# Substitutions in a nanobody against an IS110 family transposase

The target is an IS110 family transposase from the Chryseobacterium group, possibly a single domain of it.

Target sequence: MKNYKNYLGFDVSKNTLDYCLLIPERDTVKRGSVANEKKSLQTLFAAFSKEGLMIEDTLVVFEHTGIYSTILAVFLCGNGWNYAEVPAIEIKRSRGLSRGKSDTIDAQEIAKYAMRNEDKIQLSEVPEIIYQQLTS

Starting nanobody, numbered sequentially along the chain: QVQLQESGGGLVQPGGSLRLSCAASGSSTSIGILGWYRQDPGKGRELVALILRFGTTFYAGSVKGRFTISRDNAKNTVYLEMSSLKPEDTAVYYCNAVVFDINLDLLQFWGQGTQVTVSS

Folding the sequences together gives this model.
Amino acid sequence: MKNYKNYLGFDVSKNTLDYCLLIPERDTVKRGSVANEKKSLQTLFAAFSKEGLMIEDTLVVFEHTGIYSTILAVFLCGNGWNYAEVPAIEIKRSRGLSRGKSDTIDAQEIAKYAMRNEDKIQLSEVPEIIYQQLTS
Amino acid sequence: QVQLQESGGGLVQPGGSLRLSCAASGSSTSIGILGWYRQDPGKGRELVALILRFGTTFYAGSVKGRFTISRDNAKNTVYLEMSSLKPEDTAVYYCNAVVFDINLDLLQFWGQGTQVTVSS
């Protein structure tokens, strides 16, 4: 049972956000990289909306990476997107015995994780840093 | 940017019930956190309950089991169902909204308050 049409993974770094957008019904795989900044996110998501991505049909997934992922989390929460900050170990475990000399997870792997595991992904309600304040 | 209007306060006897409502309006992005606070005369404001955008709730210990917070995202409205009311619940109740705005700031908005008085 699918709730989403679009799956968007972000690989978060200090200075850049690499993304992969999967739209299975159109066989679409779009990749790119933007600066890890508010203006770049505004421009990127405006372009996605212009291309027809609807908030209700889109699942955004990324790892919580501390202060570097907080800009993205705040942006998504404030603009009403469905998103989940997922521990790296959950994404790595979903790969099974996947091969690679490193534990690096790219944006496409994160987007595939979102698409394959949407039924067990719990949406984030607020950025993780805020949630921790509420539970302390 | 966000205006909050509370309603539903009033005078009620001990053991009675009230339902508070707070409608949020104005040009804004998604409201991440809605909540209720209360303030007694001469005391500081205290948290009563919060509700996150998908329904996770937090309650002050003094109201757990007696109060229920809920939200209707289609109407941008938060509710507080208060039951088994006690004289110590007498206070001005304030609606609170937390919004993450386009500048990545955490902004809080408050209503003007509604009086709840629990007295014989």

All structures and binding effects here are computed predictions, with no experimental measurements behind them.

## The binder's CDR loops

Step 1. The starting design, the first reference, has no reliable pose, so its contacts are unknown. What happens to binding with F54→Y in CDR2 and F100→L and N103→Y in CDR3?

Result: Predicted binding decreases. The variant has no reliable pose either, so contacts cannot explain the loss.

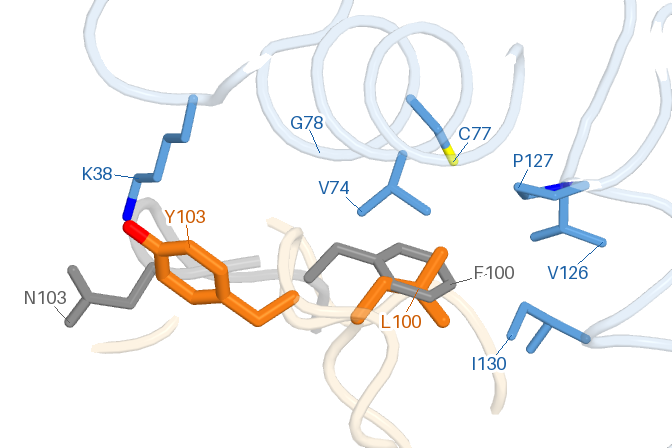
F100→L and N103→Y with target K38, V74, C77 and I130, showing old side chains in gray, new ones in orange and target residues in blue. Only one of the repeated predictions is pictured each time, with dashes for its possible hydrogen bonds; the text follows the consensus of the predictions, so the two can differ.

Step 2. True or false: with L50→H in CDR2 and F100→H and L106→M in CDR3, the binder binds less well than the reference.

Result: True, it is predicted to bind less well. The pose stays uncertain, leaving the cause open.

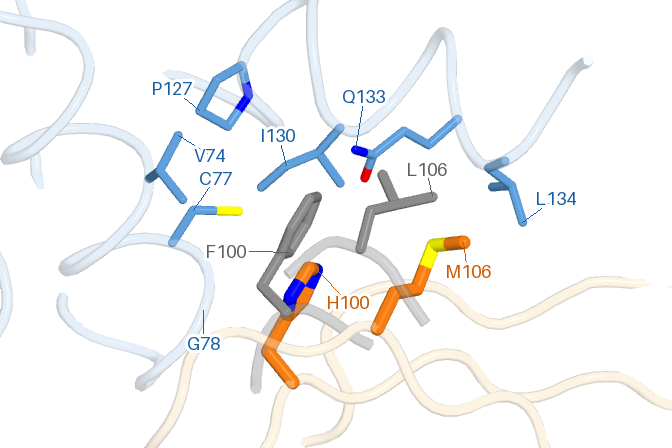
F100→H and L106→M with target V74, C77, I130 and L134.

Step 3. Are R53→Q, F54→Y and T56→F, all in CDR2, a good or bad idea for binding?

Result: A bad idea, as modelled binding drops. Again there are no dependable contacts to interpret.

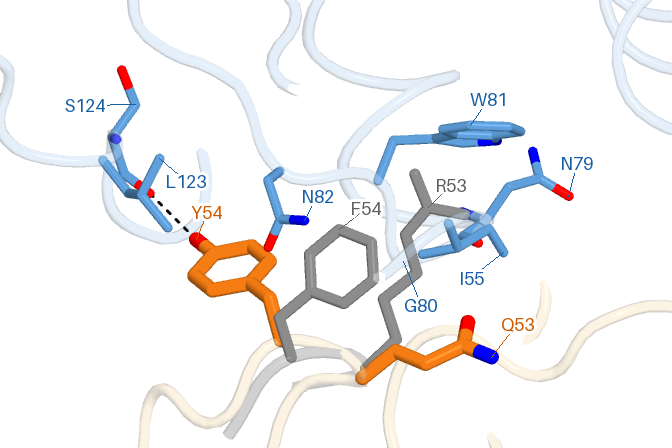
F54→Y and R53→Q with target G80, N82 and L123, the old binder laid onto the new pose.

Step 4. What is the verdict on S30→F in CDR1 with L52→P and F58→R in CDR2, still on the unplaced starting design?

Result: Favorable, with far stronger predicted binding, and this becomes the reference. A pose emerges in which F30 lies against target G78 and G80, while P52 only grazes V126 and Y131. R58 forms a salt bridge with target E128 and rests on Y131. Glycines leave room for a flat ring and arginine complements glutamate, so both may help, though neither is tested alone.

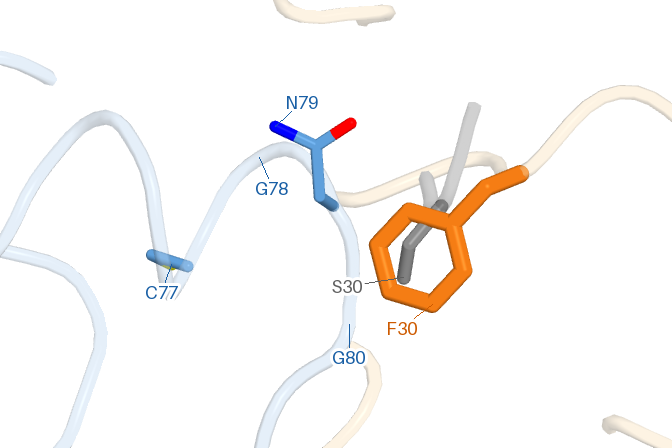
S30→F with target C77, G78, N79 and G80.

## CDR3 and the target helices

Step 5. Binder L106 sits against I130, Q133 and L134 on a target helix. Might L106→K be expected to bind more poorly?

Result: Yes, much poorer binding is expected. K106 hydrogen-bonds to the backbone of target Q133 and still meets L134, but leaves I130, and binder F100 loses target C77. One hydrogen bond probably cannot repay placing a charge on this greasy patch.

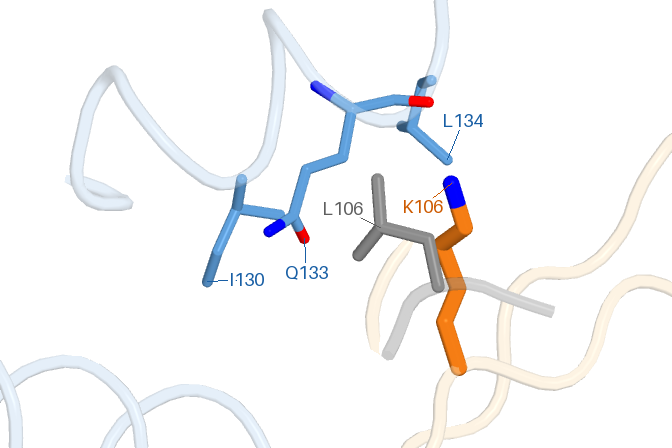
L106→K with target I130, Q133 and L134.

Step 6. Binder F100 bridges two target helices, touching C77, G78 and I130. With F100→V, would binding get stronger?

Result: No, it is predicted to weaken instead. V100 keeps only target G78, and the pose shifts. Valine is hydrophobic but probably too short to span the gap.

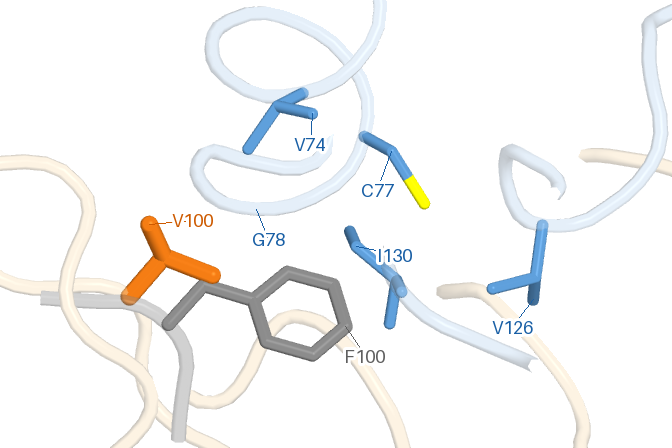
F100→V with target V74, C77, G78 and I130.

Step 7. Binder I102 makes a backbone hydrogen bond to target Q42. What does I102→A do to binding?

Result: Predicted binding increases, and this is the new reference. A102 nestles against target K38, I71 and F75. Binder F100 gains target V74, and binder D101 and N103 reach target K38 as binder L104 leaves it. The smaller side chain seems to let CDR3 settle closer.

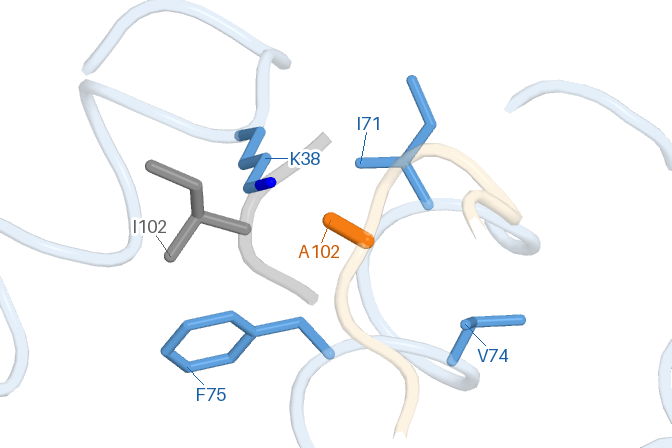
I102→A with target K38, I71, V74 and F75, the old binder laid onto the new pose.

## CDR2 and CDR3 contacts

Step 8. In the binder, P52 touches target V126, T56 hydrogen-bonds to E125 through backbone and side chain, and L104 covers V74 and I129. True or false: P52→G, T56→I and L104→G together weaken binding.

Result: True, and the predicted loss is large. G52 and G104 hardly reach the target, and I56 keeps only the backbone bond of the two. Lost packing, lost hydrogen bonding and floppier loops could all contribute.

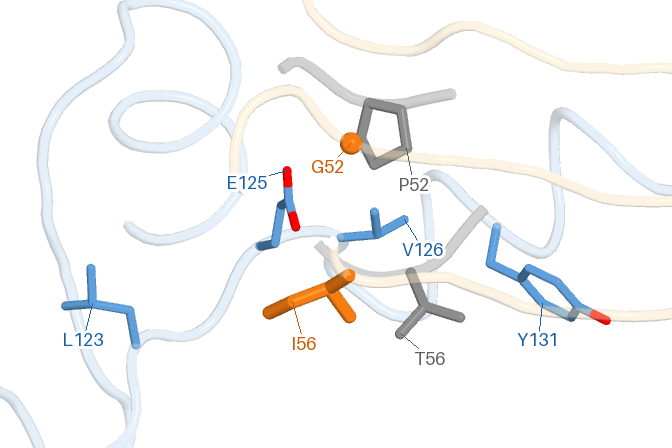
T56→I and P52→G with target L123, E125, V126 and Y131.

Step 9. Binder P52 rests on target V126, and A102 on K38, I71 and F75. Are P52→N and A102→E a good or bad idea?

Result: A bad idea, as computed binding falls sharply. No reliable pose remains. Glutamate may be too large and charged for the snug site at 102, but the loss of proline could matter too.

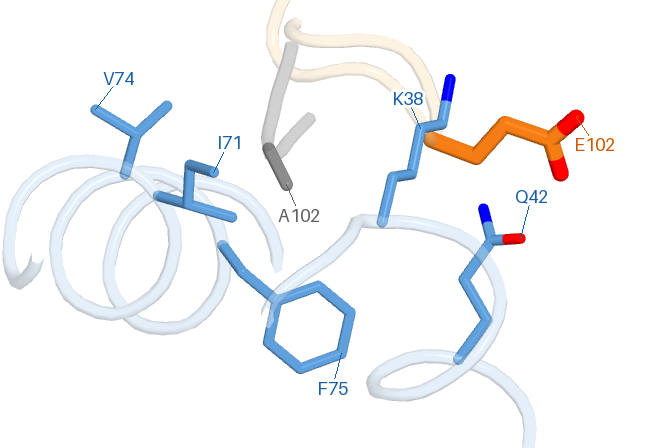
A102→E with target K38, I71 and F75, the variant laid onto the earlier design's pose.

Step 10. In CDR3, V98 touches target L134, and F100 touches V74, C77, G78 and I130. What is the verdict on V98→I with F100→Y?

Result: Unfavorable, with far weaker predicted binding. I98 retains target L134. Y100 keeps I130 and hydrogen-bonds to Q133, but leaves V74, C77 and G78 as the pose shifts. Its hydroxyl may not suit the nonpolar site, although I98 could share the blame.

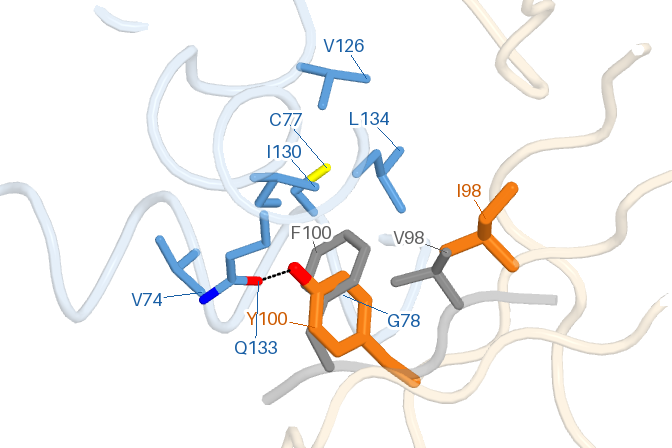
F100→Y and V98→I with target V74, C77, I130, Q133 and L134.

## Around target G78 and Y131

Step 11. Binder F30 lies on target N79 and G80, and N103 on K38. Might F30→I with N103→G bind more poorly?

Result: Yes, poorer binding is expected. The pose shifts, I30 meets target I55 instead, and G103 makes no lasting contact. A branched side chain may cover the glycine surface less well than a ring, though the effect of G103 cannot be separated.

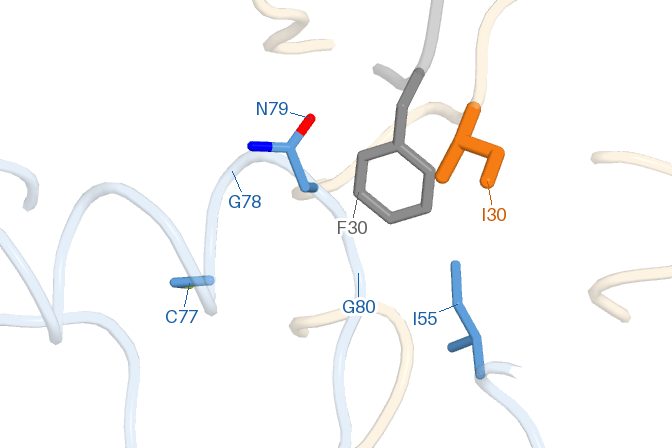
F30→I with target I55, G78, N79 and G80.

Step 12. Binder L50 and R58 both touch target Y131, R58 pairs with E128, and F100 spans the two helices. With L50→Y, R58→A and F100→M, would binding get stronger?

Result: No, it is predicted to weaken greatly. The pose becomes unreliable. Alanine cannot form the salt bridge, but any of the three substitutions could be responsible.

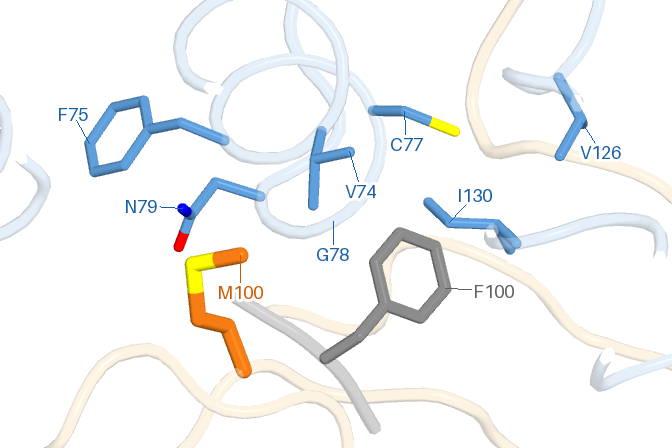
F100→M with target V74, C77, G78 and I130.

Step 13. Binder F100 and A102 sit against the target's V74–G78 stretch, while D105 only brushes K38. What happens with F100→I, A102→P and D105→E?

Result: Predicted binding decreases. I100 holds target G78 and I130 but loses V74 and C77, P102 keeps K38 and F75 but loses I71, and E105 has no stable partner. Thinner packing is a plausible cause.

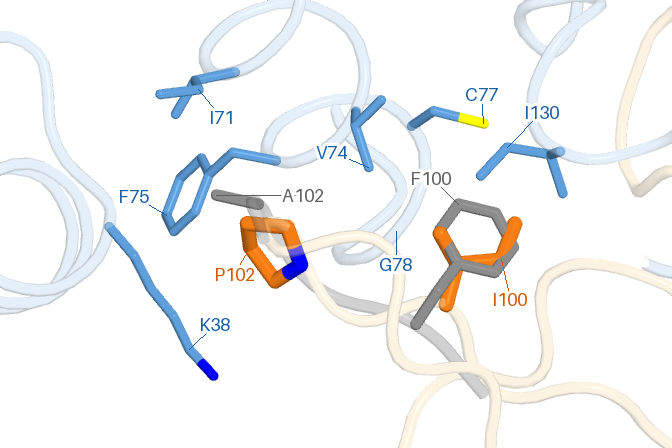
F100→I and A102→P with target K38, V74, F75, C77 and I130.

Step 14. Binder F30 covers target N79 and G80, V98 touches L134, and D101 touches K38 and hydrogen-bonds to Q42 and N79. True or false: F30→S, V98→L and D101→W together weaken binding.

Result: True, modelled binding is much weaker. In a shifted pose, L98 keeps target L134, but S30 makes only glancing contact and W101 none that persists. Losing both the ring and the aspartate's hydrogen bonds probably loosens the fit.

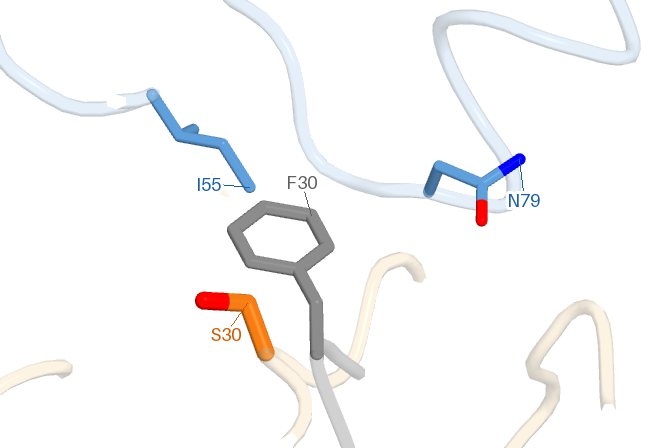
F30→S with target I55 and N79, the old binder laid onto the new pose.

## Around target K38 and L123

Step 15. Binder R53 has no consistent target contact, and N103 leans on target K38. Are R53→Y and N103→D a good or bad idea?

Result: A good idea, as predicted affinity rises, and this becomes the reference. D103 adds a salt bridge to target K38, and binder D101 gains target F75. Y53 still has no steady partner, so the charge pair is the likelier cause, though it is not isolated.

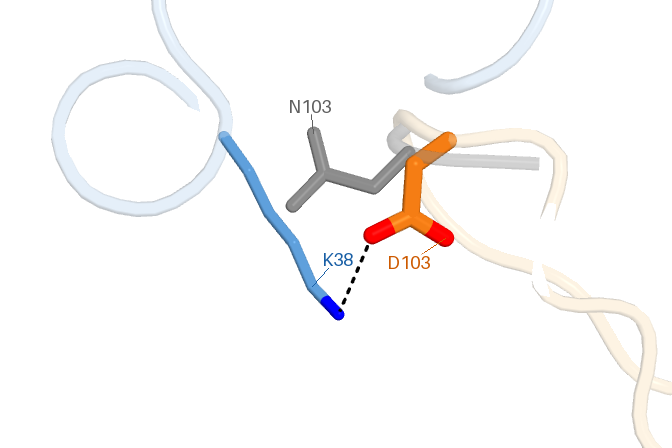
N103→D with target K38.

Step 16. Binder F54 touches target L123 and E125, L104 touches I129, and L106 touches I130, Q133 and L134. What is the verdict on F54→H, L104→D and L106→V?

Result: Indifferent, with no real predicted change, so the reference stays. H54 hydrogen-bonds to target N82 and the G80 backbone, D104 forms a salt bridge with K38, and V106 keeps only Q133. New polar contacts may offset the lost hydrophobic ones.

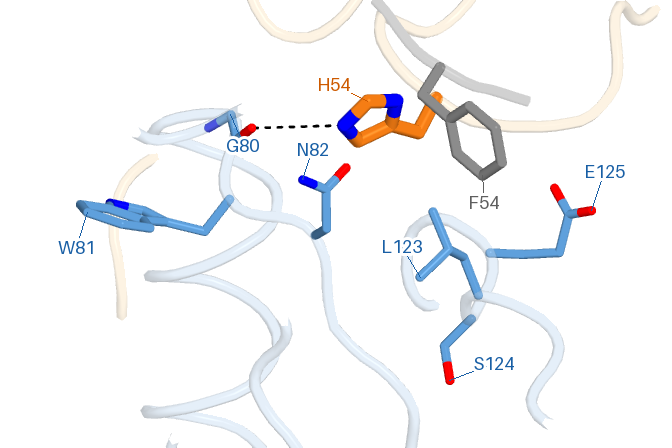
F54→H with target G80, N82, L123 and E125.

## What the target wants from a binder

The best design comes from step 15 and carries S30→F, L52→P, R53→Y, F58→R, I102→A and N103→D. It has a confidently modelled interface and far stronger predicted binding than the start.

Final sequence: QVQLQESGGGLVQPGGSLRLSCAASGSSTFIGILGWYRQDPGKGRELVALIPYFGTTRYAGSVKGRFTISRDNAKNTVYLEMSSLKPEDTAVYYCNAVVFDADLDLLQFWGQGTQVTVSS

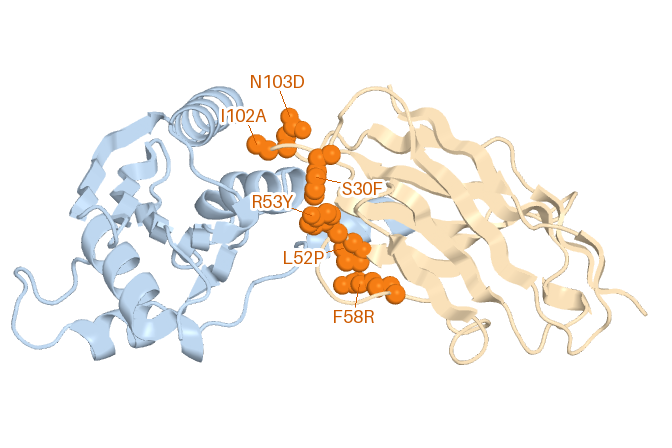
The final complex, with the target pale blue, the binder pale orange and side chains that differ from the start as orange spheres.

The predictions favor a hydrophobic center. Binder F100 bridges target V74, C77, G78 and I130, and every variant replacing it fares worse, although only valine is tested alone. Binder I33, L50, V98 and L106 gather around target L134, whose backbone hydrogen-bonds to framework Y37. Binder F30 supplies a ring over target G78–G80, and position 102 does better with small alanine than with isoleucine.

Around this center, the models favor matched polar partners: binder R58 with target E128, T56 with E125, D101 with Q42 and N79, and D103 with K38. Much of this evidence comes from combined substitutions. Binder positions 54 and 104 appear to tolerate polar residues that find partners.

The predictions argue against lysine at binder position 106 and valine at 100. More tentatively, they discourage bulk at 102, losing the ring at 30, and removing the polar side chains at 56, 58 and 101.